Side-chain edits in a minibinder against a putative Fis-like DNA-binding protein

A helical surface that mixes nonpolar and charged side chains poses a chemical problem: a binder must cover the greasy parts closely while leaving the charges either paired or exposed to water. The putative Fis-like DNA-binding protein from Pseudomonadota presented such a surface to an 83-residue helical minibinder. Structures and outcomes alike came from comparing computed complexes, and nothing was measured.

Target sequence: MESPAYTKQDKYNENDIKTDSRLADTVRLALGKYFEDLDGHAGNDLYRMVIDEVEKPLLDMVMQQMGGNQTHAAQILGITRSTLRKKLKRHQLD

Starting binder sequence: SPSVAEKVLIKALKSKENQSIRDFAEAVKNDDKDKAVEAFEKAEKEHKEAIKKNGGKPSRRSLLISFLARVLYLLFLPRIANQ

Every edit was made in the binder, and each trial was compared with the working design, the best predicted up to that point.

Trial 1 was A5H+L68R+P78D. A5, in helix 1, lay against target L23; in helix 4, L68 met target E53 and P78 had no consistent partner. Were the binder to take on these edits, the predicted result would be a large loss of binding. No reliable complex emerged. Arginine might have paired with E53, but any such benefit was evidently insufficient, and the edits could not be judged separately.

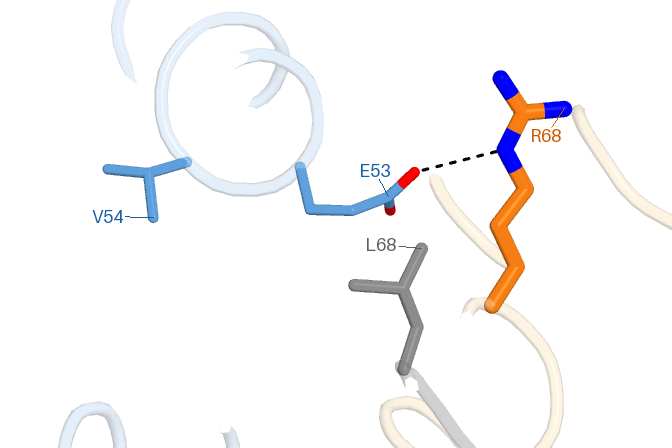
Binder edit L68R near target E53 and V54, with the old side chain gray, the new one orange and target residues blue. These views use one predicted model apiece and draw its polar contacts as dashes; the text goes by what most predictions agree on, which may be fewer bonds.

Trial 2 was A12R+P58R+V71K. A12 in helix 1 grazed target E53 and P57, the loop residue P58 rested on target L38, and V71 in helix 4 met target V27. The mutant's predicted binding was greatly diminished, and its placement became uncertain. Two of the new charges replaced nonpolar contacts, where the cost of shedding water may have gone unrepaid.

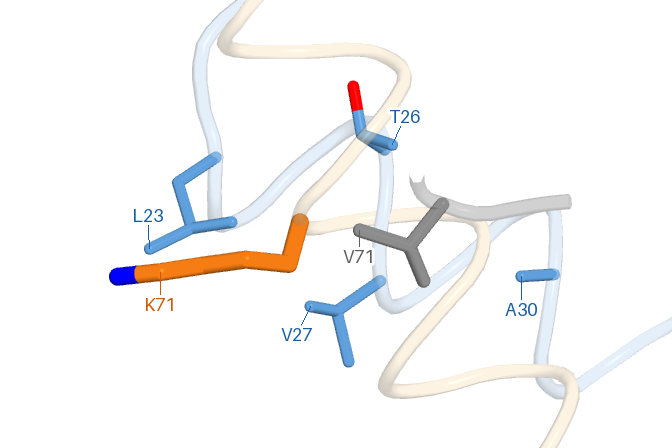
Binder edit V71K, overlaid on the earlier pose, with target L23, T26, V27 and A30.

Trial 3 was L64F, at a helix 4 leucine nestled against target M49, V50 and E53. Once it was in the sequence, expected affinity was much lower, with no dependable binding geometry. Both side chains are hydrophobic, so the likely difficulty was fitting a broad, rigid ring into that space.

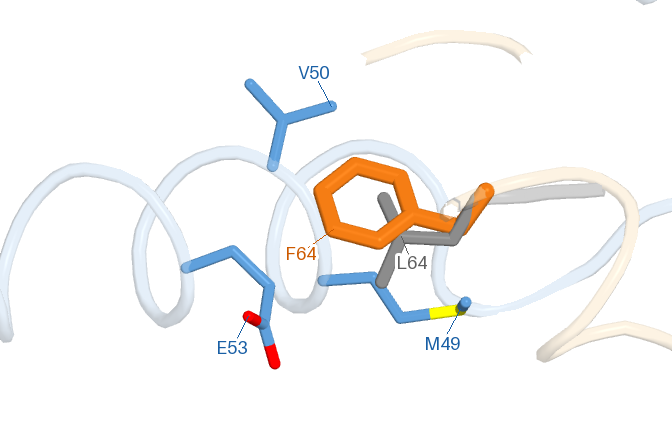
Binder edit L64F with target M49, V50 and E53.

Trial 4 was H47N+K48R+P78Y. H47 in helix 3 hydrogen-bonded to target D37, while K48 and P78 had no regular partners. These edits left modelled binding about as it was, and were not kept. N47 preserved the hydrogen bond, R48 found no partner, and Y78 lay against target R22 and T26. Binder L63 also reached target L38, and binder R70 reached target A30 while nearing the like charge of K33. Extra contact did not add up to a net benefit.

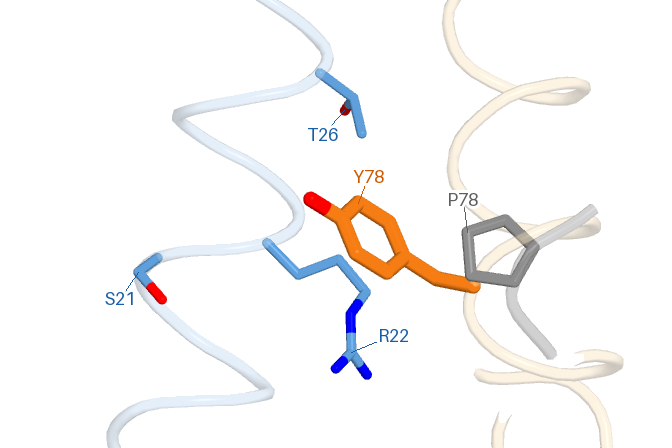
Binder edit P78Y with target S21, R22 and T26.

Trial 5 was I51R+L74S+L75V. I51 in helix 3 leaned on target D37; in helix 4, L74 covered target T26 and L29, and L75 covered target L23 and T26. Predicted affinity after these edits was sharply reduced, and the binder had no settled position. Shortening both leucines plausibly uncovered this end of the nonpolar patch, although the arginine could also have contributed.

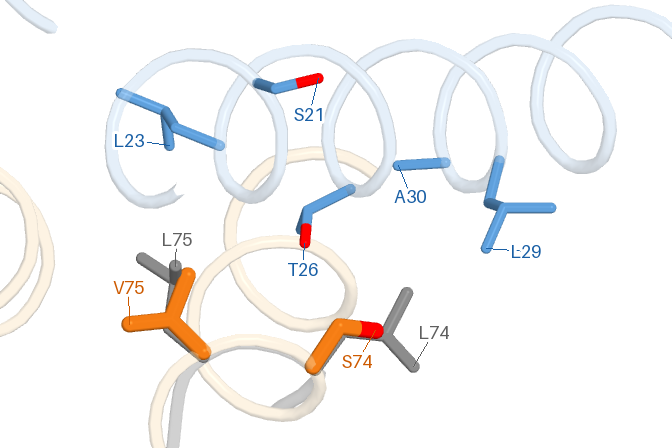
Binder edits L75V and L74S with target S21, L23, T26, L29 and A30.

Trial 6 was P58E+R61F+F67V. P58 rested on target L38, R61 in helix 4 brushed target M49 and E53, and F67 sat among target V27, A30, L31 and V50. With these edits, the binder would be expected to lose much of its binding. No convincing complex formed. Valine probably could not fill the space of a ring bridging two target helices, though this edit was not isolated.

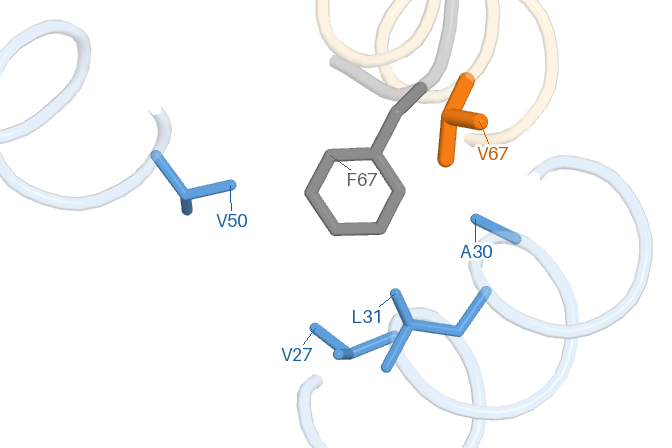
Binder edit F67V, overlaid on the earlier pose, with target V27, A30, L31 and V50.

Trial 7 was A12Y+R61K+L63M. A12 and R61 lay at the fringe near target E53, whereas L63 in helix 4 pressed against target Y34 and D37. The mutant showed greatly diminished binding in the prediction and could not be placed reliably. Two edits were conservative, which cast suspicion on the bulky tyrosine, but the contacts did not identify a cause.

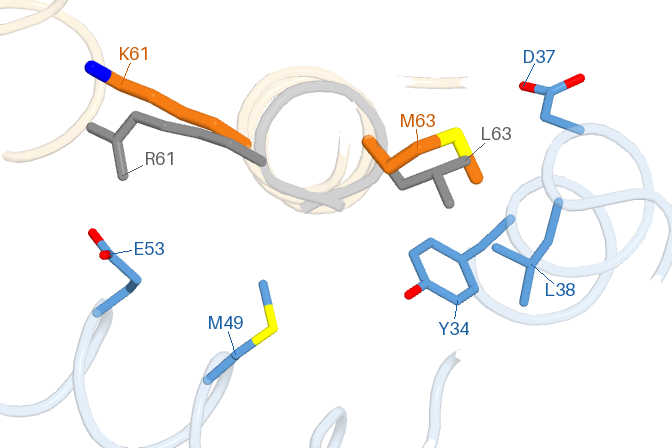
Binder edits L63M and R61K with target Y34, D37, L38, M49 and E53.

Trial 8 was V8H+I51V+R70V. V8 in helix 1 fitted against target V54, P57 and L58, and I51 touched target D37. R70 in helix 4 ran along target K33 and formed a salt bridge with D37. With these in place, computed affinity was far lower and the binding mode unresolved. A polar ring on a nonpolar patch and the removal of an ion pair were both plausible causes.

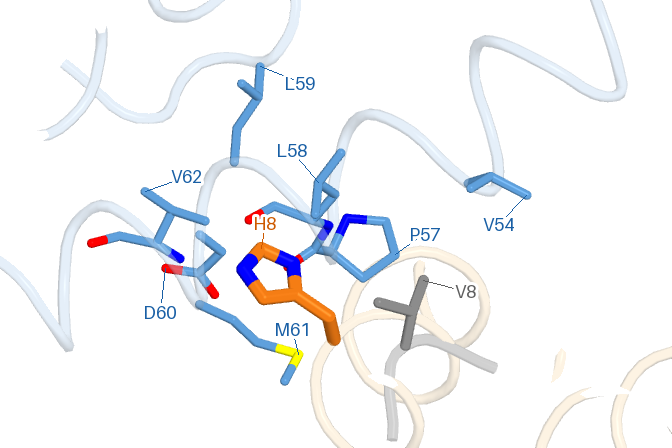
Binder edit V8H, overlaid on the earlier pose, with target V54, P57, L58, L59, D60, M61 and V62.

Trial 9 was A5L, at the alanine touching target L23. This edit weakened predicted binding. L5 still touched L23, but binder V71 lost target V27 and binder L75 lost target L23. The larger side chain seemed to displace helix 4 from the surface, spoiling neighbouring contacts.

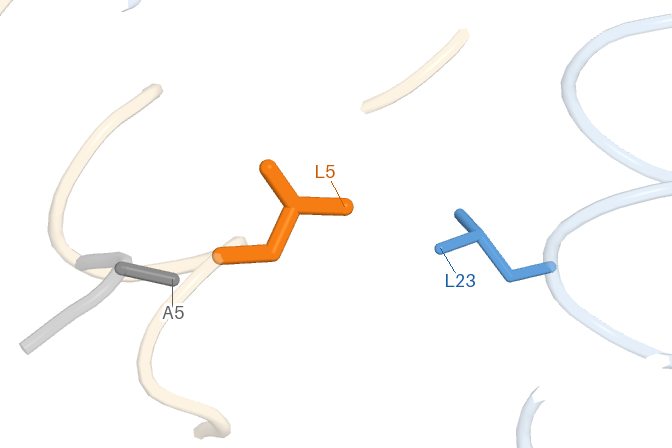
Binder edit A5L with target L23.

Trial 10 was R60Q. R60 in helix 4 hydrogen-bonded to target N44, formed a salt bridge with target D45 and lay against target M49. Predicted affinity after the edit was improved, and this variant became the working design. Q60 retained only the M49 contact, so the contacts did not explain the gain. Possibly the arginine's interactions had not repaid the cost of immobilising and partly desolvating a long, charged side chain.

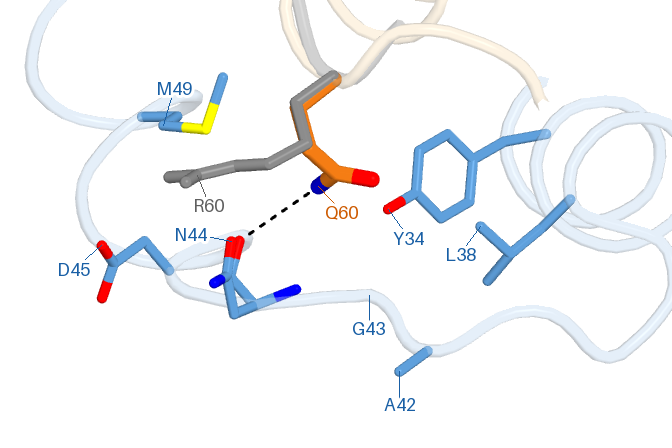
Binder edit R60Q with target Y34, L38, A42, G43, N44, D45 and M49.

Trial 11 was E46D, at a helix 3 position with no lasting target contact. Were the binder to adopt it, essentially no change in binding would be predicted, and it was not retained. D46 likewise touched nothing consistently, as expected for a shorter acid away from the interface.

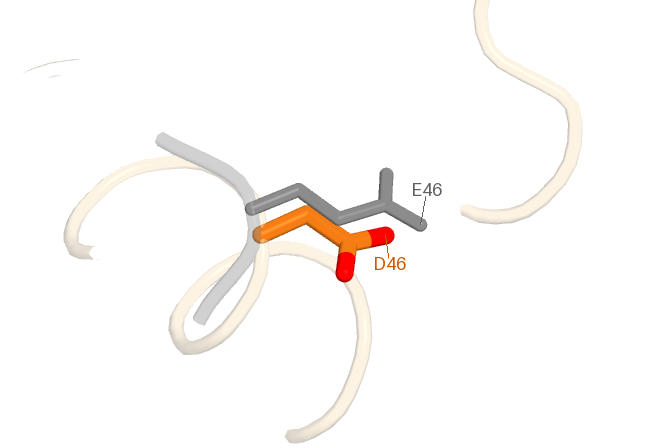
Binder edit E46D, with no target residue near enough to be drawn.

Trial 12 was L63E, replacing the leucine against target Y34 and D37. The mutant's modelled binding was severely diminished, and no trustworthy arrangement was found. Glutamate would have removed nonpolar cover from the tyrosine and set a negative charge beside D37, a likely double penalty.

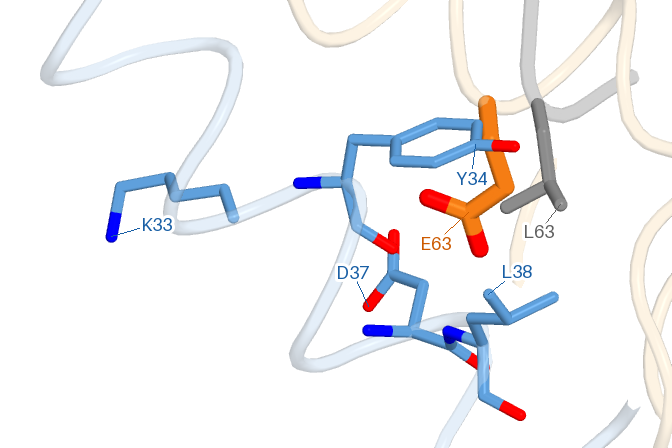
Binder edit L63E, overlaid on the earlier pose, with target K33, Y34, D37 and L38.

Trial 13 was K57I+L64V+P78N. The loop residue K57 lay on target H41, L64 met target M49, V50 and E53, and P78 just grazed target R22. Once these edits were in the sequence, predicted affinity was higher, and all three joined R60Q in the working design. I57 stayed on H41, V64 kept M49 and V50 but released E53, and N78 settled against R22. In addition, binder P58 reached target H41, binder L63 reached target L38, and binder Q60 hydrogen-bonded to target Y34. A smaller residue at 64 may have let this region seat more closely, but no single edit could be credited.

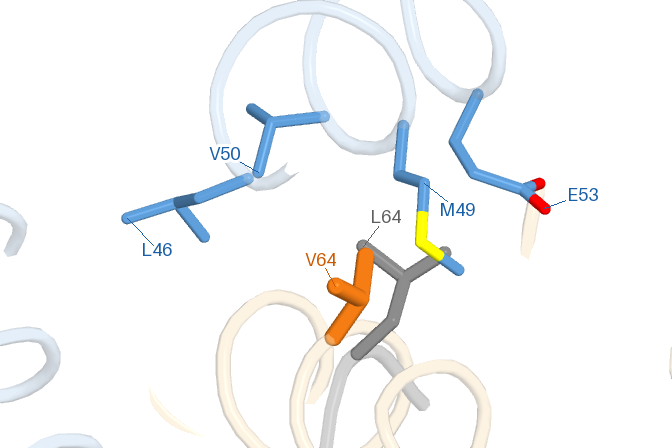
Binder edit L64V with target L46, M49, V50 and E53.

Trial 14 was I57P+L63F+R70Q. I57 touched target H41, L63 covered target Y34, D37 and L38, and R70 lay along target A30 and K33 while pairing with D37. The combination greatly weakened computed binding and left the pose undetermined. Glutamine would have eased repulsion from K33 but forfeited the salt bridge; crowding by phenylalanine or a stiffened loop could equally have mattered.

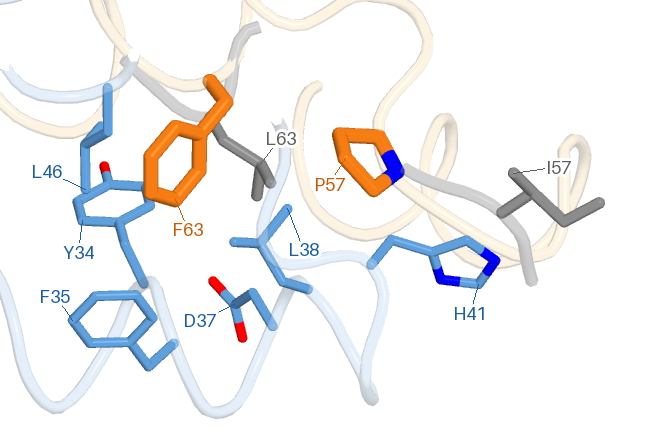
Binder edits L63F and I57P with target Y34, F35, D37, L38, H41 and L46.

Trial 15 was A12M+L63I+R70L. A12 skimmed target E53 and P57, L63 covered target Y34, D37 and L38, and R70 paired with D37. Expected affinity afterwards was heavily reduced, with no credible complex. Every replacement was hydrophobic, so greasiness alone was insufficient. The missing salt bridge, altered branching at 63 and added bulk at 12 all remained possible explanations.

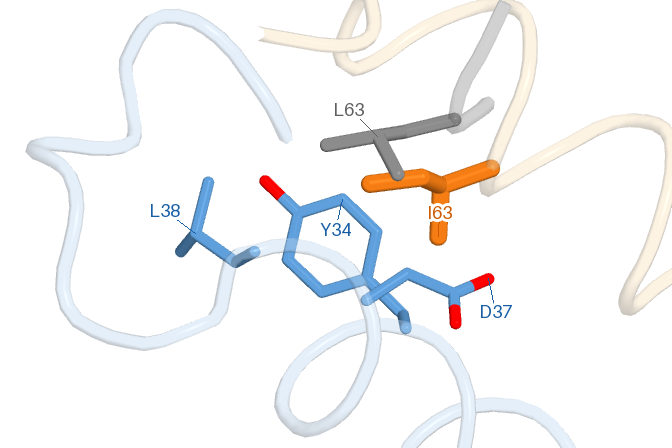
Binder edit L63I, overlaid on the earlier pose, with target Y34, D37 and L38.

Trial 16 was K48A+Q60N+L68S. K48 sat near the like charge of target K33, Q60 hydrogen-bonded to target Y34 and touched G43, and L68 met target E53. Were these edits adopted, the predicted result would be a large loss of binding. The binder found no well-defined placement. Any relief of repulsion was apparently outweighed, perhaps by the shorter reach of asparagine or the loss of leucine packing.

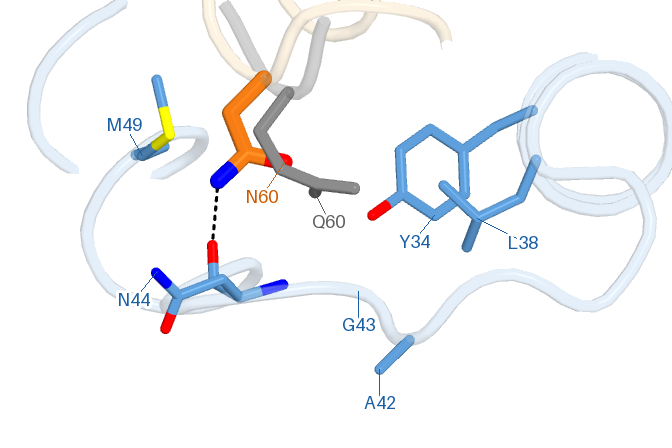
Binder edit Q60N with target Y34, L38, A42, G43, N44 and M49.

Trial 17 was V64F, at the valine against target M49 and V50. The mutant's predicted binding was greatly diminished, again without a reliable complex. Phenylalanine alone had now had this effect in two backgrounds, supporting the inference that the site accommodated leucine or valine but lacked room for the ring.

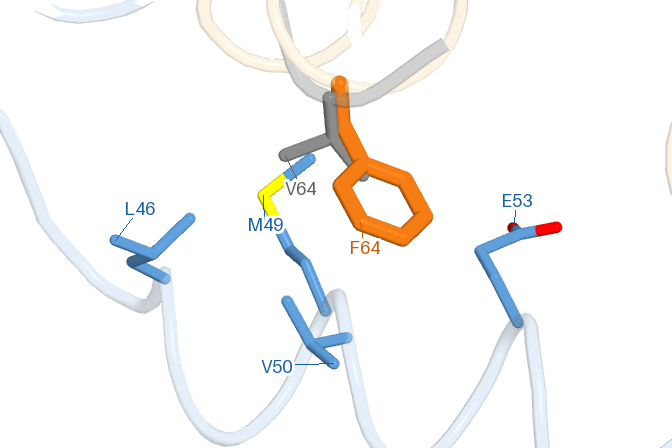
Binder edit V64F with target L46, M49, V50 and E53.

Trial 18 was Q60M, at the glutamine bonded to target Y34 and touching G43. With it in the sequence, modelled affinity was lower. M60 lay against target L38 and M49, and binder V8 gained target M61, but the hydrogen bond was gone. Together with the arginine comparison, this suggested that the position suited a neutral polar side chain better than a charged or nonpolar one.

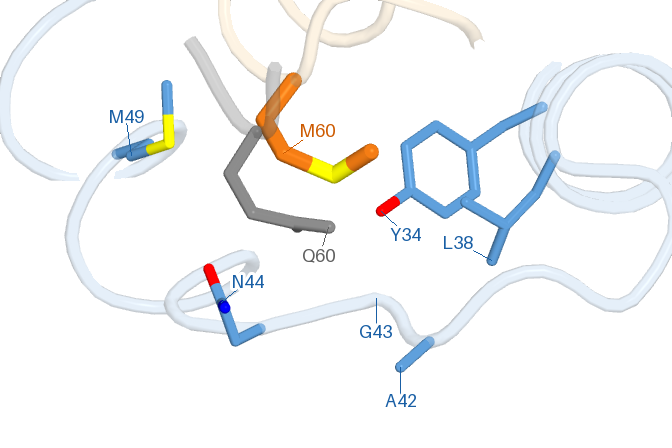
Binder edit Q60M with target Y34, L38, A42, G43, N44 and M49.

Trial 19 was K11H+F67Y+V71N. K11 in helix 1 lay along target P57, D60 and M61 and formed a salt bridge with D60. F67 sat among target V27, A30, L31 and V50, and V71 met target T26 and V27. These edits greatly weakened predicted binding. H11 kept its neighbours but traded the salt bridge for a hydrogen bond, Y67 lost V27, and binder V8 lost target V54. N71 hydrogen-bonded to T26 and the V27 backbone, and binder Q60 to the target N44 backbone. The new bonds probably could not offset a lost ion pair and polar groups placed in the nonpolar centre.

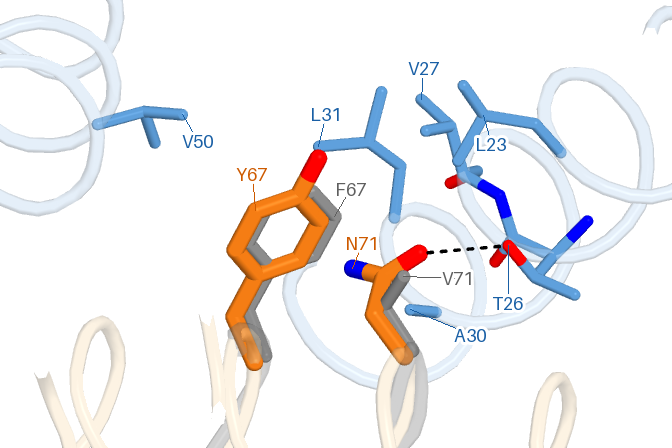
Binder edits F67Y and V71N with target L23, T26, V27, A30, L31 and V50.

The best design overall was that of trial 13, carrying K57I+R60Q+L64V+P78N. It had a confidently modelled interface and was predicted to bind far better than the start.

Final binder sequence: SPSVAEKVLIKALKSKENQSIRDFAEAVKNDDKDKAVEAFEKAEKEHKEAIKKNGGIPSQRSLVISFLARVLYLLFLNRIANQ

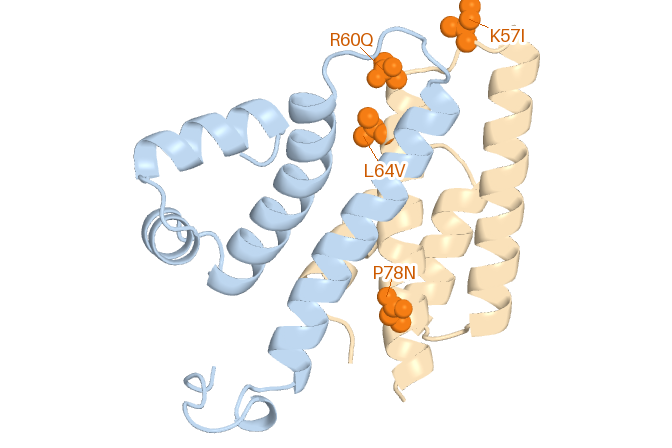
The whole final complex, with the target pale blue, the binder pale orange and side chains differing from the start as orange spheres.

The predictions favored a closely fitted nonpolar face on binder helix 4: leucine at 63 against target Y34 and L38, a compact aliphatic residue at 64 against target M49 and V50, and F67, V71, L74 and L75 over the target helix running from L23 to L31. Binder helix 1 added a small residue at 5 beside target L23 and valine at 8 against target V54, P57 and L58, while the loop residues I57 and P58 covered target H41. Around this core, the favored design had neutral glutamine at 60 bonded to target Y34, with binder K11 pairing with target D60, K16 and R61 with target E53, and R70 and H47 with target D37.

Single edits argued against leucine at binder position 5, arginine or methionine at 60, an acid at 63 and phenylalanine at 64. Combined edits suggested, less firmly, that shrinking the core residues, making them polar or removing the salt bridges to target D37 and D60 should also be avoided. Throughout, the predictions favored side chains of fitting size and polarity over those that merely added contacts.